Engineer: The target is a Campylobacter phosphoesterase: MIKIGVISDSHHKSDVAGSAINYLLNKKADLIIHAGDIVEISTLKALKNSKIPYVAVFGNNDNALKDYAKSFKIFKEPKIFNFKGLKIRLMHYPYYIKNDADIVIYGHTHYFAALKSDSSLILNPGEICGRKKPLYEFAIIEIYHDIGALGDNSVLKFNVIKVQSKILKSPIWQEFSVEI

The starting design is a 94-residue minibinder: RRVIPRAGGDGSKEAQEAGRIIREEIPGLTSEEAVIAFAFVQIAQLIFRESEDEEEARRRLEEELEEVRRRKPESYELYRRMLDALVELARAAL

Predicted structure:
């Protein structure tokens, strides 16, 4: 099983982003993805300091972070990459969406979304920053092979977990299964 | 306000209703177009909810359409039509 943490739109809530990254560390995430609008260098430092592999993209509010691009794994959208046999397409604005990857991730809207389109999982992890909704939010994707109808285990399966804190003073993370 | 999310709400009912009406006006979307359209409708609804007046909302929506033009120019006219429909729905809700 592969476990990917996905955060986005942390803006000026780097303390909350740090809490989410620590949560992902404790859950033994294999990869952390940030879908943009990072804004504060402290969030990039928290990703790097976690020692978990990570990939981020610039959002529309990240122009000042371009000076730090050589020190962090942050890229211009869209970023297409492979991780443990999974093809991942990552962007901030949704306008690069294609059904050509196993996992397609976007940000920008601040609204959580998880759906299958053809064979692709399309995901927006919502917002870390809690500006648009009265909660902090991110996602965990669990990827595993399941036994197909013919008894082989080559079938790729996704389990999507929405992680939220409605307590804004100090995050207390709760997990919810998402039907896709 | 059936199609404009209230502050603090998740906007799910409003997004579903806006999506239904827009699909009736613009049939024949591909699966990729439908996903992007869903995301665009959510962006537009957020702008309407956050904006103080129609002038601010229109300015922000025009900025978003320019990002569509830069990234997926072949779809610009489609999203322009969606925006026009959503604006009319927002006005009718008042």
């Amino acid at each position: 099983m592969i476990k990917i943490g996905v955060i986005s739109d942390s803006h000026h809530k780097s303390d909350v982003a740090g809490s989410a990254i620590n949560y992902l560390l404790n859950k033994k995430a294999d990869l952390i993805i940030h879908a943009g609008d990072i804004v504060e260098i402290s969030t990039l430092k928290a990703l790097k300091n976690s020692k978990i592999p990570y990939v981020a993209v610039f959002g529309n509010n990240d122009n000042a972070l371009k000076d730090y691009a050589k020190s962090f794994k942050i890229f211009k959208e869209p970023k297409i990459f492979n991780f443990k046999g999974l093809k991942i397409r990552l962007m901030h604005y949704p306008y690069y969406i294609k059904n050509d990857a196993d996992i397609v991730i976007y940000g920008h809207t601040h609204y959580f979304a998880a759906l299958k389109s053809d064979s692709s999982l399309i995901l927006n992890p919502g917002e870390i920053c809690g500006r648009k909704k009265p909660l902090y939010e991110f996602a965990i994707i669990e990827i595993y092979h399941d036994i197909g109808a013919l008894g082989d285990n080559s079938v790729l399966k996704f389990n999507v977990i929405k992680v939220q804190s409605k307590i804004l003073k100090s995050p207390i993370w709760q997990e919810f299964s998402v039907e896709i | 306000r059936r199609v404009i999310p209230r502050a603090g709400g998740d906007g799910s009912k409003e997004a579903q209703e806006a999506g239904r009406i827009i699909r009736e006006e613009i049939p024949g979307l591909t699966s990729e177009e439908a996903v992007i359209a869903f995301a665009f409708v959510q962006i537009a609804q957020l702008i309407f909810r956050e904006s103080e007046d129609e002038e601010e909302a229109r300015r922000r929506l025009e900025e978003e359409l320019e990002e569509v033009r830069r990234r997926k120019p072949e779809s610009y006219e489609l999203y322009r039509r969606m925006l026009d429909a959503l604006v009319e729905l927002a006005r009718a809700a008042l």

Where do they meet?

Analyst: All structures and outcomes here are computed predictions, with no measurement behind them. Binder helix 2 lays Val35, Ile36, Ala39 and Ile43 across a largely hydrophobic target patch that includes Pro94, Tyr95, Ile97 and Tyr106, then continues toward target Tyr111 and Lys132. From helix 3, binder Glu64 hydrogen-bonds to target Tyr95 and His108.

Engineer: With that as the reference, what happens if the binder takes Arg49 to Gln, Glu64 to Leu and Glu67 to Val?

Analyst: This mutant is predicted to be strongly deleterious. It cannot be placed reliably on the target, so its contacts are unknown. Leucine cannot make Glu64's hydrogen bonds, a plausible cause, but Arg49's bonds to target Tyr111 and Lys132 and Glu67's contact with target Tyr93 are also at stake.

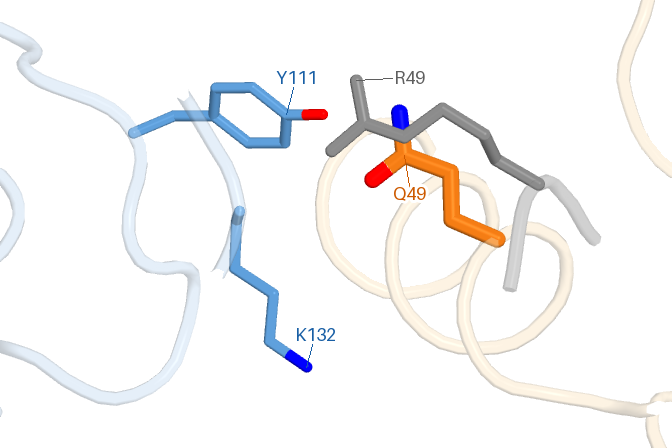
Arg49 to Gln is overlaid on the reference pose near target Tyr111 and Lys132, with the old side chain gray, the new one orange and target residues blue. Each close-up shows one of several predicted models, with close polar atoms joined by dashes; the text counts only contacts that most of the models share.

Engineer: What about Gln42 to Met, Arg49 to Ile and Val68 to Leu?

Analyst: Together they are predicted to be deleterious. Met42 and Leu68 preserve contacts with target Tyr111 and Tyr95, respectively. Ile49 gives up arginine's hydrogen bonds to target Tyr111 and the Lys132 backbone, which may contribute.

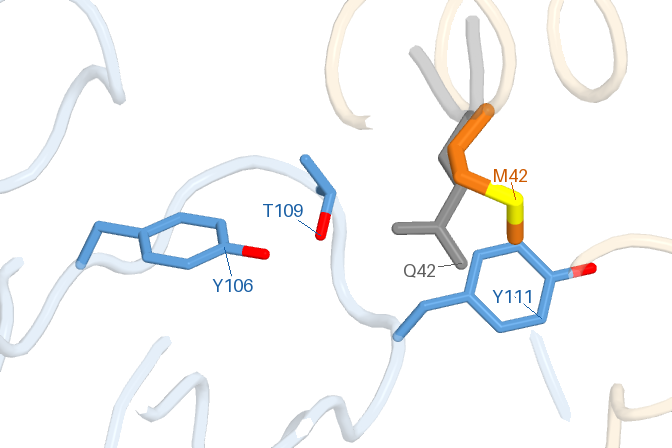
Gln42 to Met is shown with target Tyr106, Thr109 and Tyr111.

Engineer: And Ser12 to Gly, in helix 1?

Analyst: That is predicted to be beneficial, and the mutant becomes the reference. Serine has no stable contact, while glycine grazes target Ala114, Val178 and Glu179. The backbone of binder Gly9 and Asp10 now hydrogen-bonds to target Lys162, so removing the side chain may let this stretch settle closer.

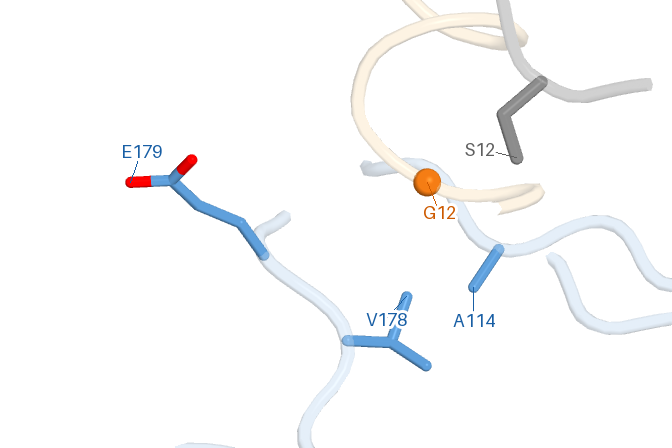
Ser12 to Gly, with the old binder overlaid on the new pose, appears beside target Ala114, Val178 and Glu179.

Engineer: How does Glu64 to Asp fare?

Analyst: The prediction is strongly deleterious. Aspartate keeps the charge but is one carbon shorter, apparently too short to hydrogen-bond to target Tyr95 and His108. It only brushes the tyrosine.

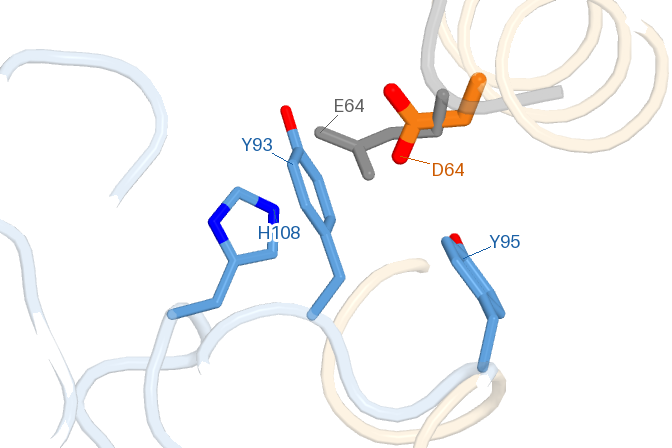
Glu64 to Asp is shown with target Tyr93, Tyr95 and His108.

Engineer: And Gly8 to Arg, in the loop before helix 1?

Analyst: It is predicted to be deleterious. Either residue only skims target Tyr111 and Lys133, but binder Asp10 loses its backbone bond to target Lys162. The loop may need glycine's flexibility.

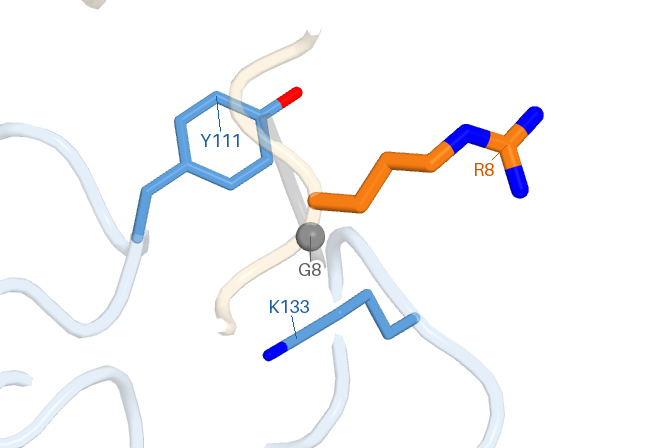
Gly8 to Arg appears beside target Tyr111 and Lys133.

Engineer: What of Leu46 to Phe with Tyr79 to Leu?

Analyst: The pair is predicted to be beneficial and carries forward. Phe46 lies against target Tyr111 and Lys132, as leucine does. In helix 4, Leu79 gains a contact with target Tyr95, as does binder Ser75, suggesting that this helix fits more closely.

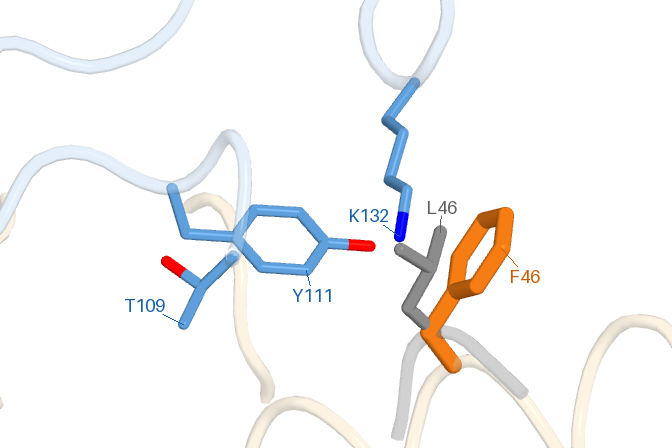
Leu46 to Phe is shown with target Thr109, Tyr111 and Lys132.

Engineer: Suppose we combine Gly12 to Ser, Phe46 to Asp and Glu67 to Gln.

Analyst: The predicted effect is neutral, so the reference stands. Asp46 hydrogen-bonds to target Tyr111 and forms a salt bridge with target Lys132, perhaps compensating for the lost ring. Gln67 still rests on target Tyr93, and Ser12 makes little contact.

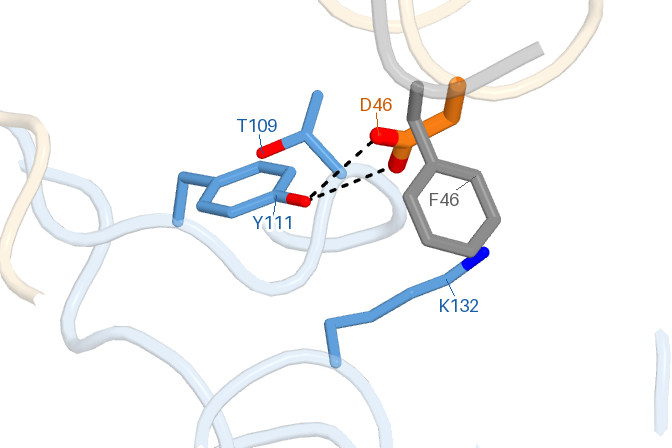
Phe46 to Asp appears among target Thr109, Tyr111 and Lys132.

Engineer: And Gly12 to Ser with Gln16 to Glu and Val68 to Ile?

Analyst: That mutant is predicted to be deleterious. Ser12 gains a bond to the backbone of target Glu179, and Ile68 stays on target Tyr95, but Glu16 loses glutamine's packing against target Leu115 and Ile180. A charge may suit those hydrophobic neighbors poorly.

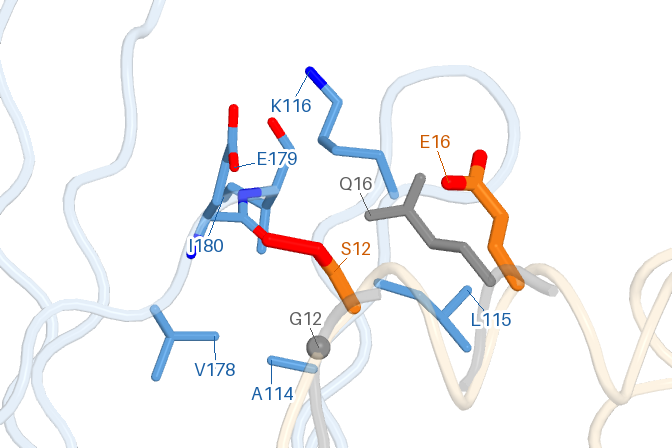
Gly12 to Ser and Gln16 to Glu are shown near target Ala114, Leu115, Glu179 and Ile180.

Engineer: What about Asp10 to Glu, Gly12 to Ser and Phe38 to Asp?

Analyst: These are predicted to be strongly deleterious. Asp38 loses the ring's contact with target Ala113, while binder positions 10 and 11 lose backbone bonds to target Lys162 and Ala114. Both hydrophobic packing and loop anchoring seem to suffer, and their shares cannot be separated.

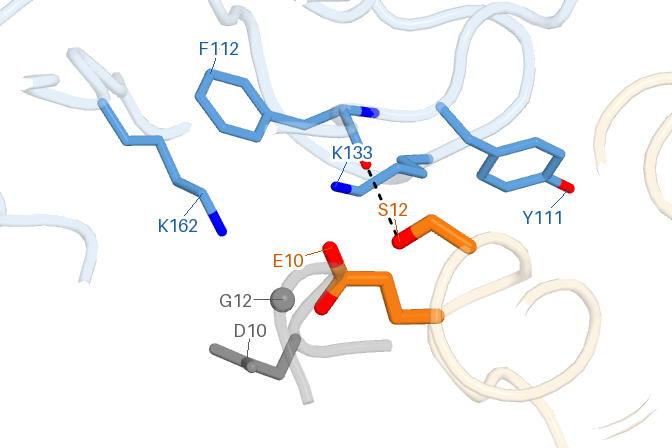
Asp10 to Glu and Gly12 to Ser, with the old binder overlaid on the new pose, appear near target Tyr111, Phe112, Lys133 and Lys162.

Engineer: How about Gly9 to Leu, Gly19 to Val and Met82 to Phe?

Analyst: The combination is predicted to be beneficial and becomes the reference. The contacts do not explain why: Val19 gains a faint touch on target Leu115, and Leu9 and Phe82 have no lasting target partner. Better packing within the binder is one possibility.

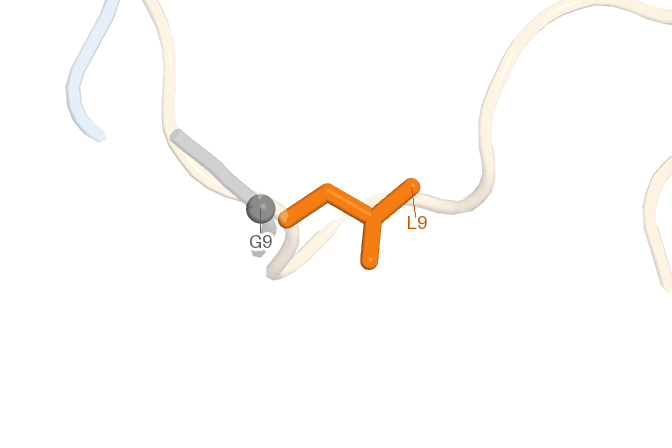
Gly9 to Leu is shown with no target residue near enough to draw.

Engineer: And Ile43 to Val?

Analyst: It is predicted to be neutral, and isoleucine stays. Both residues meet target Thr109, so the extra carbon seems dispensable.

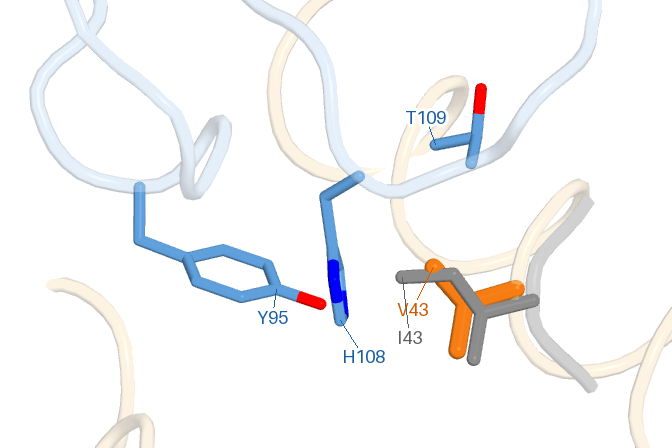
Ile43 to Val appears with target Tyr95, His108 and Thr109.

Engineer: What do Gln45 to Phe and Phe46 to Leu do together?

Analyst: Their predicted effect is strongly deleterious. Phe45 reaches target Tyr111, which Gln45 does not, and Leu46 retains contact with target Tyr111 and Lys132. Binder Ala7 and Ser75 lose their packing on the target, though that does not clearly explain so large a drop.

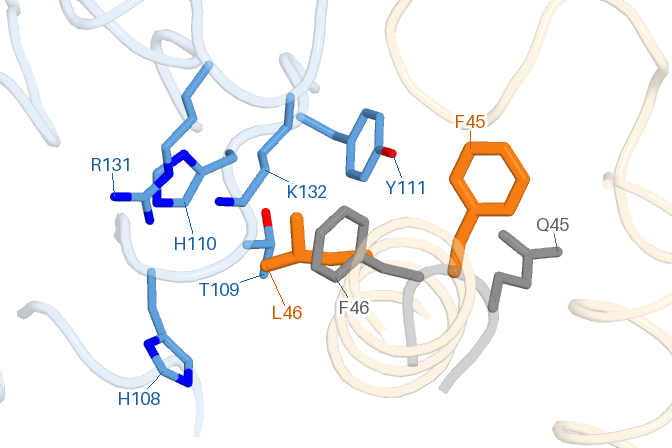
Gln45 to Phe and Phe46 to Leu are shown near target His110, Tyr111 and Lys132.

Engineer: And Phe46 to Leu alone?

Analyst: Neutral is the prediction, leaving the reference unchanged. Either side chain covers target Tyr111 and Lys132. This points to Phe45 as the difficulty in the previous mutant, and suggests that Leu79 supplies the benefit of the earlier pair.

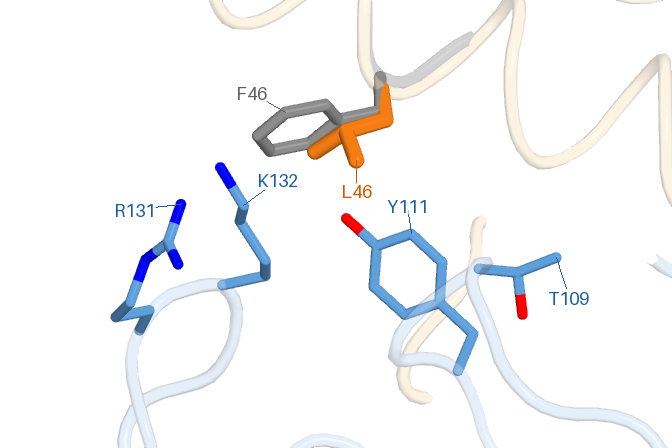
Phe46 to Leu appears with target Thr109, Tyr111, Arg131 and Lys132.

Engineer: What about Gln45 to Phe and Phe46 to Leu with Ala85 to Ile?

Analyst: This mutant is predicted to be beneficial, and all three substitutions carry forward. Phe45 and Leu46 again meet target Tyr111, while binder Asp10 gains contacts with target Tyr111, Phe112 and Lys133. Ile85, in helix 4, has no stable target contact, yet it alone separates this mutant from the strongly deleterious pair. It may adjust the binder's internal packing to accommodate Phe45.

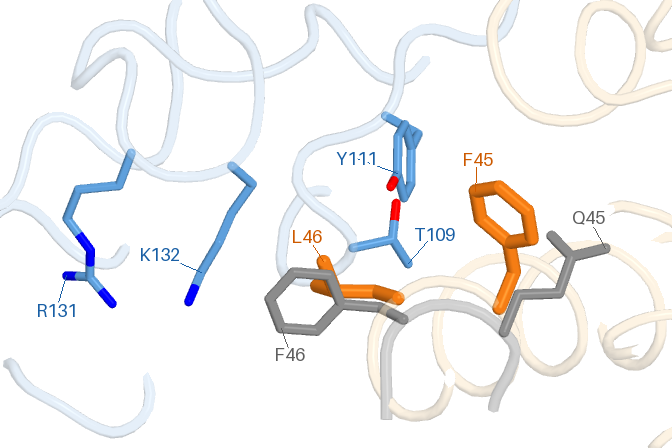
Gln45 to Phe and Phe46 to Leu are shown with target Thr109, Tyr111, Arg131 and Lys132.

Engineer: How do Ile36 to Thr, Ala39 to Arg and Leu46 to Met fare?

Analyst: They are predicted to be strongly deleterious. Thr36 loses contact with target Tyr95, and Arg39 puts a long, charged side chain against target Pro94, Ile97 and Tyr106. Met46 keeps leucine's partners, so the likelier cost is polarity and crowding in the hydrophobic patch.

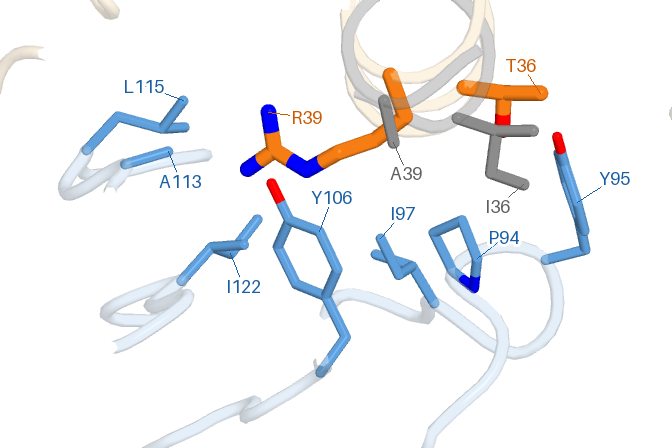
Ile36 to Thr and Ala39 to Arg appear near target Pro94, Tyr95, Ile97 and Tyr106.

Engineer: And Glu64 to Tyr, Arg71 to Ile and Ser75 to Trp?

Analyst: A strongly deleterious effect is predicted. Tyr64 still bonds to target Tyr95 but loses target His108, and Ile71 cannot form arginine's salt bridge with target Glu77. Trp75 adds packing on target Pro94 and Tyr95, apparently too little to compensate.

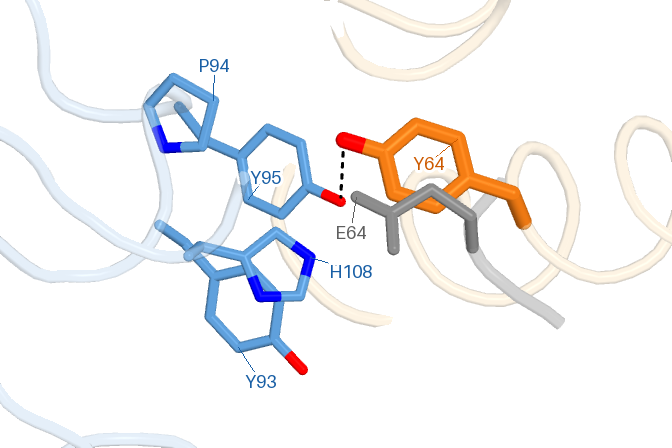
Glu64 to Tyr is shown with target Tyr93, Pro94, Tyr95 and His108.

Engineer: Which design ranks highest overall?

Analyst: The one carrying Leu9, Gly12, Val19, Phe45, Leu79, Phe82 and Ile85, with position 46 back at leucine. It is predicted to be far better than the start, and its modelled interface is confident: RRVIPRAGLDGGKEAQEAVRIIREEIPGLTSEEAVIAFAFVQIAFLIFRESEDEEEARRRLEEELEEVRRRKPESYELLRRFLDILVELARAAL

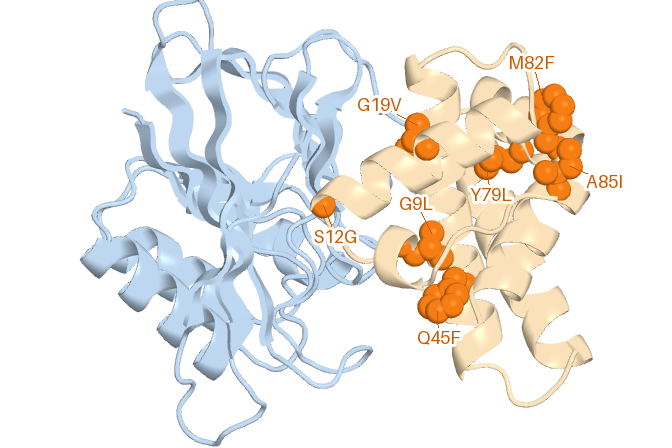
The final complex shows the target in pale blue and the binder in pale orange, with side chains that differ from the start as orange spheres.

Engineer: So what does this target want from a binder?

Analyst: The predictions favor a hydrophobic face on helix 2, with Val35, Ile36, Phe38, a small Ala39, and isoleucine or valine at 43. Around it they favor polar side chains with enough reach: most clearly Glu64 for target Tyr95 and His108, and probably Arg49 for target Tyr111 and Arg71 for target Glu77. Binder position 46 is comparatively tolerant.

Elsewhere on the binder, they favor glycine at 8 and 12, uncharged Gln16 against target Leu115, and Leu79 against target Tyr95. They disfavor shortening Glu64, adding Phe45 without Ile85, and combinations that put charge on the hydrophobic face or trade the surrounding polar bonds for hydrophobic bulk.